Designing a nanobody against ribosome-binding factor A

The target is ribosome-binding factor A from Thalassobaculum, or possibly one domain of it: MADQTEVRNIIKAELSRRLDTVKIVAVNLTPQIDHDGSRALFINVVYDGKQEQLDVGQTTSMVRHIRPLLEEAGETAFPVFTYIAKSDLGNRSPEAA

The starting nanobody, numbered sequentially rather than by an antibody scheme: DVQLQASGGGSVQAGGSLRLSCVASQNISSFSAMGWYRQVPGSQRERVALIIEDYTFYAGSVEGRFTISRDNAKNSIYLQMNNLKPEDSAVYYCRALSINAYWGQGTQVTVSS

Predicted starting complex, target first:
Amino acid sequence: MADQTEVRNIIKAELSRRLDTVKIVAVNLTPQIDHDGSRALFINVVYDGKQEQLDVGQTTSMVRHIRPLLEEAGETAFPVFTYIAKSDLGNRSPEAA
Amino acid sequence: DVQLQASGGGSVQAGGSLRLSCVASQNISSFSAMGWYRQVPGSQRERVALIIEDYTFYAGSVEGRFTISRDNAKNSIYLQMNNLKPEDSAVYYCRALSINAYWGQGTQVTVSS
Repeated sequence: MADQTEVRNIIKAELSRRLDTVKIVAVNLTPQIDHDGSRALFINVVYDGKQEQLDVGQTTSMVRHIRPLLEEAGETAFPVFTYIAKSDLGNRSPEAA
Repeated sequence: DVQLQASGGGSVQAGGSLRLSCVASQNISSFSAMGWYRQVPGSQRERVALIIEDYTFYAGSVEGRFTISRDNAKNSIYLQMNNLKPEDSAVYYCRALSINAYWGQGTQVTVSS
């Protein structure tokens, strides 16, 4: 029921705030329903920078910071993050990752 | 242990302006987000505006008329409300989000036609 554009923008804002050593290029959302009926939101984060620049403390704790914002936006699915360096996309656009 | 104090409500004629203030008891840079919500009797609270760092988000009904802002030195957020309409009449609440969520006390805004 949540507006995916608003949810994406909220996630991008918090990612940019916490991962300030890289530039967040795109945030792509894929809703999924697991076999047990639980909801997941797969969040592919495309960043411009090297993997070594990612703050591992922030990426490992990102779910804890993002969940309250998702709940505020009406999104109850559990967030699952994947971080993709822009250089690893080959010919794909950041918005298609 | 987090306290949010909202003020600045009042009565105004349609087309007028009001500025709401919300002061936090702790450093607001520690919150992931802060925002303004409003509620009319018998309805759910609705989000009016949200601020995350330098990003702002608005309900469609207020976009272009309301502006949320933050002043970290004063531990405050504000809502500048311009071109007020009778349908903007509500109790306005300040909210802060981190791992936990916090509400302030409401401040009444009444817009007469």

Every structure and outcome below is a computational prediction, and none has been checked by experiment.

1. The first mutant carries E53->G in the binder's CDR2. The starting design cannot be placed reliably on the target, so E53 has no contacts to describe. The mutation appears beneficial to predicted binding, and this mutant becomes the current lead. G53 only grazes the target's R17, too little to explain the gain. Removing an acid near an acid-rich surface may help, as may glycine's flexible backbone.

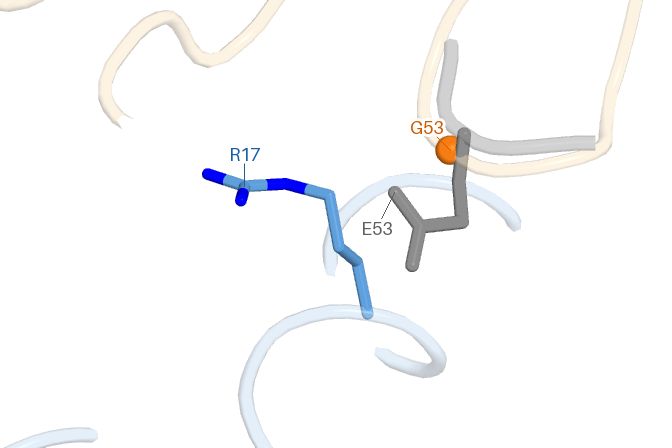
E53->G near the target's R17, with the old side chain in gray, the new one in orange and target residues in blue. Throughout, dashed lines are the polar contacts of just the one model drawn; only those that persist from model to model count as bonds in the text.

2. Y55->R changes a CDR2 tyrosine that rests against A13, in a target helix. This mutant's predicted affinity probably sinks far below that of the current lead, and Y55 stays. The model can no longer settle on a placement for the binder. A flat ring can cover a patch of helix in a way that a flexible, charged chain may not, so the tyrosine is perhaps helping to seat the loop.

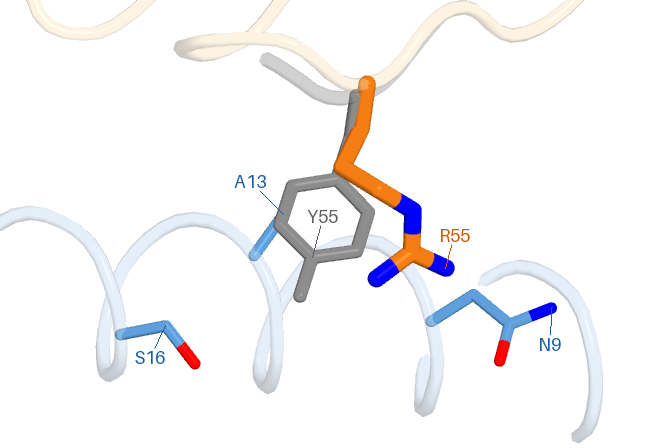
Y55->R with the target's N9, A13 and S16.

3. I52->A shortens a CDR2 side chain that lies against the target's I10, A13, E14 and L69. The computed result is much tighter binding, and the mutant becomes the current lead. A52 merely brushes A13, but the interface rearranges around it. The binder's S29 backbone gains a hydrogen bond to the target's R17, and framework residue R47 trades a hydrogen bond to the backbone of the target's E72 for a salt bridge with that residue. Y55 moves from A13 to E6, while F57 leaves N9. The isoleucine, for all its contacts, may have been propping the binder away from a better fit.

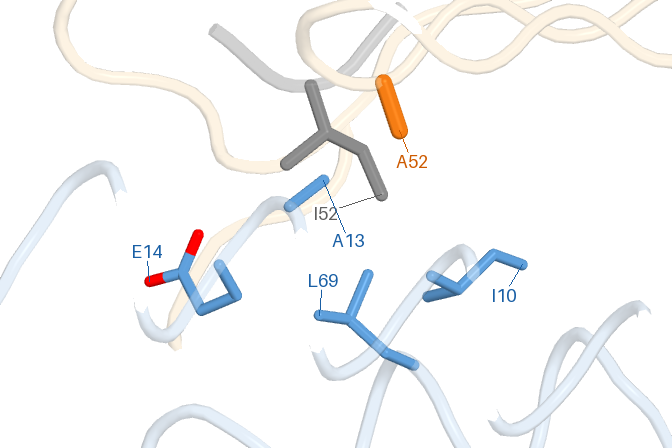
I52->A with the target's I10, A13, E14 and L69.

4. A52->W puts the largest side chain where alanine just reaches the target's A13. From what the model says, this likely diminishes binding greatly, so A52 is kept. The tryptophan does meet the target's hydrophobic I10 and L69, but the salt bridge from the binder's R47 to E72 disappears. Bulk here seems to disturb the fit elsewhere.

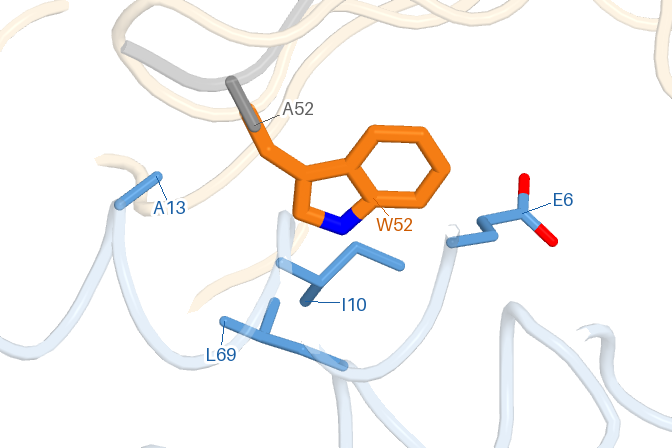
A52->W with the target's E6, I10, A13 and L69.

5. The next change to the binder is F57->R, at a CDR2 phenylalanine in faint contact with the target's E6. The predicted outcome for binding is an improvement, and the mutation joins the current lead. R57 forms salt bridges with E6 and with D3, in a loop near the target's N-terminus. A long, positive side chain probably suits this acidic patch better than a ring that hardly reached it.

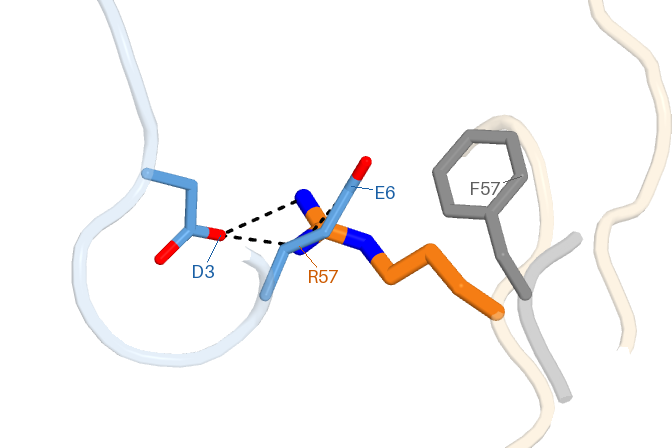
F57->R with the target's D3 and E6.

6. This mutant combines A33->L in CDR1 with R95->K in CDR3. A33 lightly touches the target's L69, and R95 forms a salt bridge with its E72. Together the mutations appear beneficial to binding in the model, and both are carried forward. L33 nestles against I10, L69 and E72, while K95 keeps the salt bridge. The binder's L97 also gains contact with P68 and L69, and its R57 settles against D3. Better filling of the hydrophobic patch is a plausible reason, but the credit cannot be divided between the mutations.

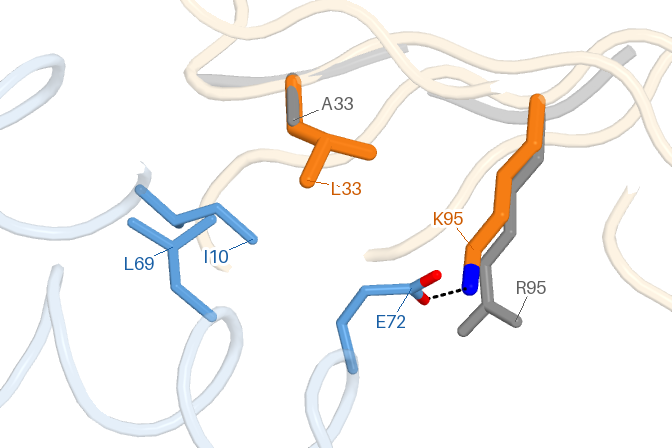
A33->L and R95->K with the target's I10, L69 and E72.

7. A52->L replaces an alanine that now skims the target's I10 and A13. The mutant's modelled affinity probably falls below that of the current lead, which keeps its alanine. L52 presses against I10, A13, E14 and L69, much as isoleucine did. Meanwhile the binder's L33 loses I10 and E72, and its Y55 loses E6. Isoleucine, tryptophan and leucine have all fared worse than alanine, which suggests that a large residue here gains contacts at the expense of more useful ones.

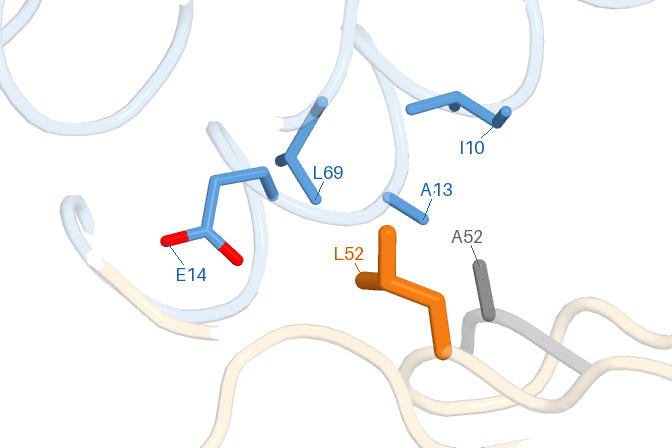
A52->L with the target's I10, A13, E14 and L69.

8. Y55->F removes the hydroxyl from a ring lying along the target's E6, N9 and I10. Binding is computed to be essentially unaltered, and the current lead retains Y55. Phenylalanine covers the same residues, although the binder's R57 sits less snugly against D3. Taken with the arginine mutant, this suggests that the ring matters and the hydroxyl is dispensable.

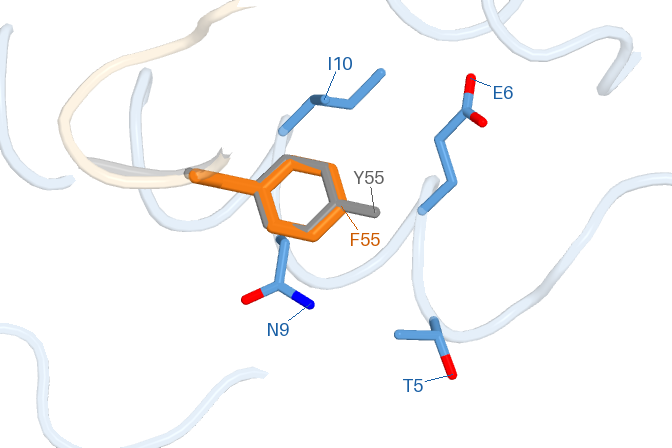
Y55->F with the target's T5, E6, N9 and I10.

9. L50->K introduces a charge at a CDR2 position in marginal contact with the target's E6 and I10. According to the model, it likely diminishes binding sharply, and L50 stays. K50 lies against E6, forms salt bridges with E6 and E72, and hydrogen-bonds to the E72 backbone. These attractive-looking contacts do not explain the result. One possibility is that stripping water from the lysine costs more than it gains from acids that already have partners on the binder.

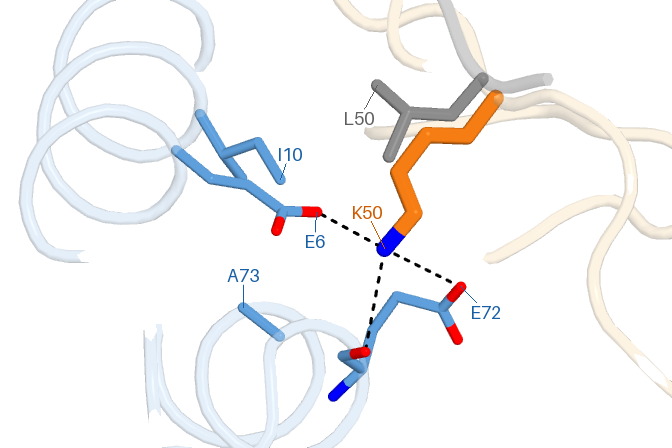
L50->K with the target's E6, I10, E72 and A73.

10. The binder next receives S98->A, at a CDR3 serine that only grazes the target's P68. The predicted outcome for binding is no real change, and the current lead stands. Alanine makes the same glancing contact, so the serine hydroxyl probably contributes little.

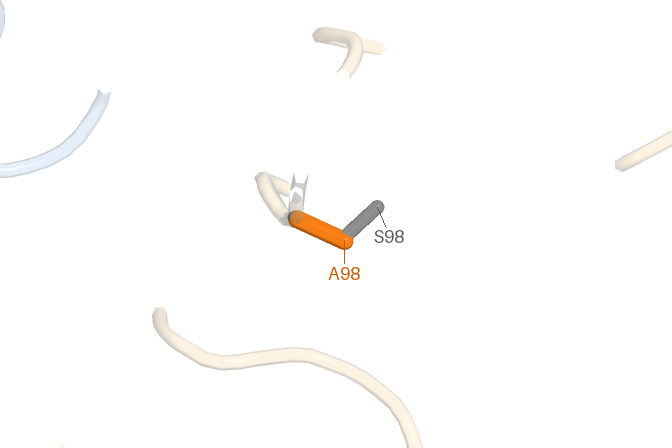
Close-up of S98->A, with no target residue near enough to be drawn.

11. L33->Y enlarges the CDR1 residue that sits against the target's I10, L69 and E72. The mutation appears detrimental to predicted binding and is not kept. Y33 still meets I10 and E72 and adds a hydrogen bond to E72, but it gives up L69, and the binder's R47 loses its salt bridge with E72. The longer, rigid side chain may fit the patch less well and interfere with the charge pairing beside it.

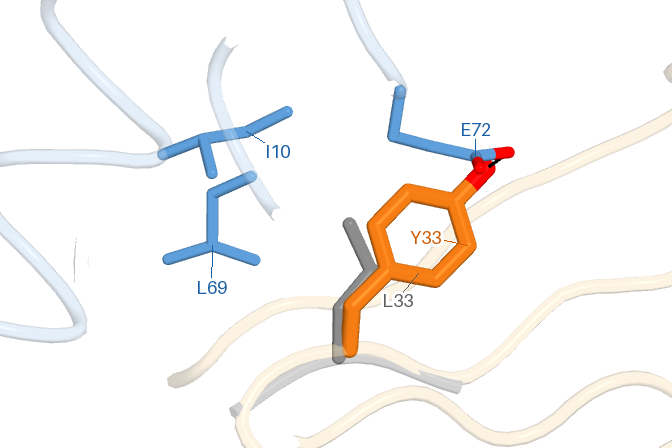
L33->Y with the target's I10, L69 and E72.

12. L97->I moves the branch point of a CDR3 side chain in contact with the target's P68, L69 and E72. This mutant's computed affinity probably stays level with that of the current lead, so L97 remains. Isoleucine holds on to L69 and E72 but not P68. The site seems to accept either shape of medium-sized aliphatic residue.

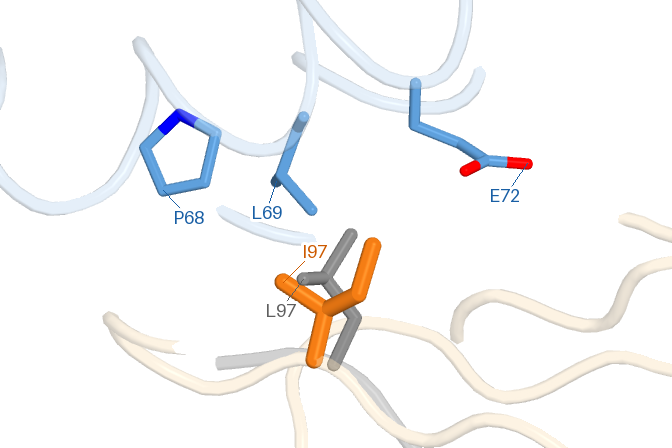
L97->I with the target's P68, L69 and E72.

13. R57->Y and L97->F are made together. R57 forms salt bridges with the target's D3 and E6, and L97 lies against its P68, L69 and E72. The pair is computed to bind far more weakly, and neither mutation is adopted. Y57 retains just a faint contact with E6, whereas F97 reaches the same residues as leucine did. Elsewhere, the binder's R47 loses its salt bridge with E72, its Y55 leaves E6 and its I99 leaves R64. Losing the charge at 57 is a likely contributor, given the earlier gain from F57->R, but the bulkier F97 may share the blame.

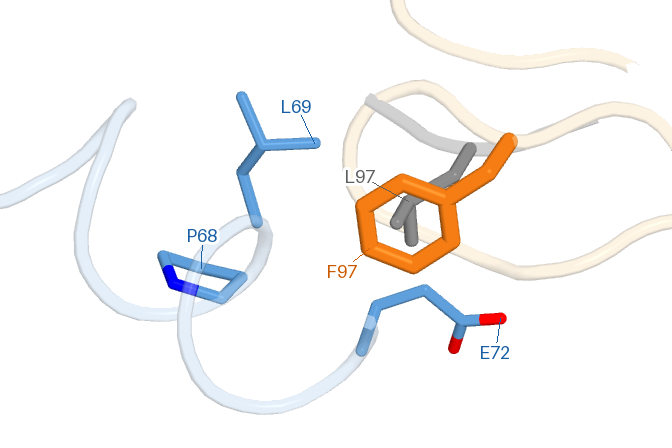
L97->F, one of this mutant's mutations, with the target's P68, L69 and E72.

14. S30->G strips the side chain from a CDR1 residue that brushes the target's R17. The model indicates that this likely has little or no effect on binding, and S30 is retained. Glycine stays in similarly light contact with R17, consistent with a peripheral position whose side chain does little.

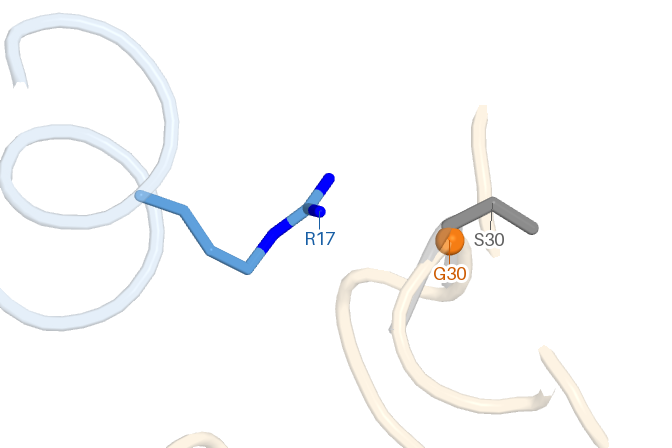
S30->G with the target's R17.

15. Another change to the binder is L33->G, removing the side chain that meets the target's I10, L69 and E72. The predicted outcome for binding is a decline, and the current lead keeps L33. G33 scarcely reaches L69, and its surroundings shift. The binder's F31 backbone gains a hydrogen bond to R17, its S32 swaps a hydrogen bond to E14 for one to the H65 backbone, and its L50 meets E72. The binder's R57 loosens against D3, and its L97 leaves P68. The new contacts apparently cannot repay the lost hydrophobic filling. With tyrosine also worse, position 33 seems to suit an intermediate size.

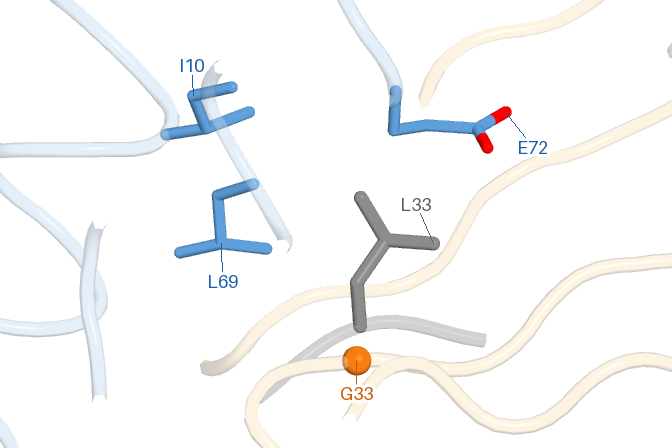
L33->G with the target's I10, L69 and E72.

16. S98->N places an amide where serine makes glancing contact with the target's P68. It appears inconsequential for predicted binding, and the current lead is unchanged. Asparagine, like alanine, does no more than graze P68, so this position probably has little role in recognition.

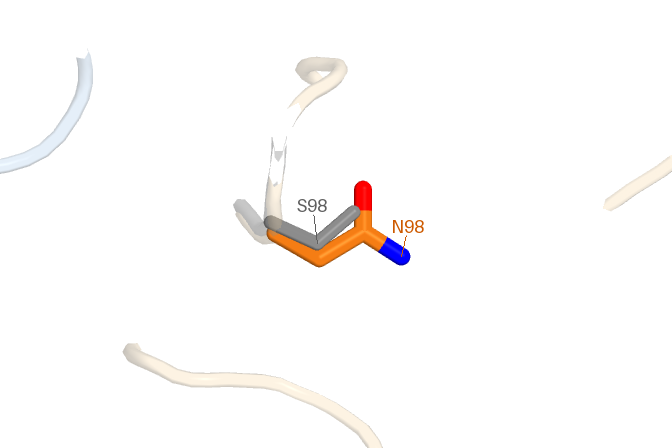
Close-up of S98->N, with no target residue near enough to be drawn.

17. S32->R replaces a CDR1 serine that hydrogen-bonds to the target's E14 and R17 and rests against its L69. The mutant's predicted affinity probably drops far below that of the current lead, and S32 stays. R32 contacts E14, H65 and L69, forming a salt bridge with E14 and hydrogen bonds to the side chain and backbone of H65. However, it also brings its positive charge close to the target's R17 and R18. The binder's S29 loses its backbone hydrogen bond to R17, its L33 leaves I10 and its I99 leaves R64. Repulsion and crowding probably outweigh the added bonds.

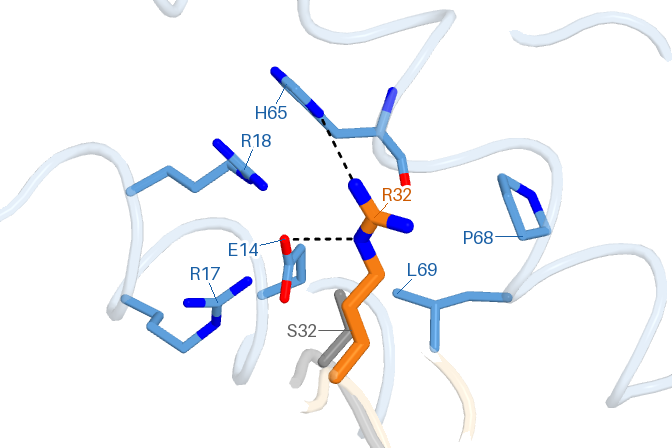
S32->R with the target's E14, R17, R18, H65, P68 and L69.

The best design overall is mutant 6, which carries A33->L, I52->A, E53->G, F57->R and R95->K. It is predicted to bind far better than the starting nanobody, with a confidently modelled interface. Its sequence is: DVQLQASGGGSVQAGGSLRLSCVASQNISSFSLMGWYRQVPGSQRERVALIAGDYTRYAGSVEGRFTISRDNAKNSIYLQMNNLKPEDSAVYYCKALSINAYWGQGTQVTVSS

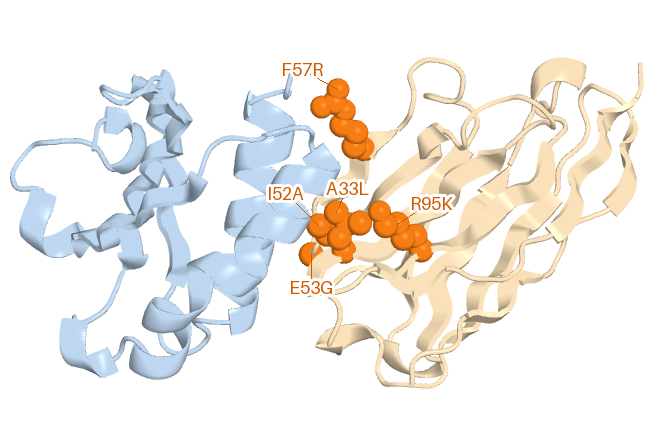
The final complex, with the target in pale blue, the binder in pale orange and side chains that differ from the start as orange spheres.

Against this target, the predictions favor a binder that covers the hydrophobic patch around I10, P68 and L69 and pairs with the acids beside it. Medium-sized aliphatic side chains suit the patch: leucine at binder position 33 and leucine or isoleucine at 97, with I99 resting against the target's R64 and H65. Position 55 favors an aromatic ring along the target's E6, N9 and I10. Positive charge is favored at 57, facing D3 and E6. In the final model, the binder's R47 also pairs with E6 and E72, its K95 pairs with E72, and its Y37 hydrogen-bonds to E72.

Small residues are favored at 52, where alanine seems to let the surfaces fit together, and at 53, where glycine does better than glutamate. A small, neutral hydrogen-bonding residue suits 32, between the target's E14 and R17, with the binder's S29 backbone also holding R17. Positions 30 and 98 tolerate the modest changes tried.

The predictions argue against bulk at 52, tyrosine or glycine at 33, lysine at 50, and arginine at 32 or 55. They also disfavor mutations that gain local contacts while disrupting existing ones, such as the salt bridge between the binder's R47 and the target's E72.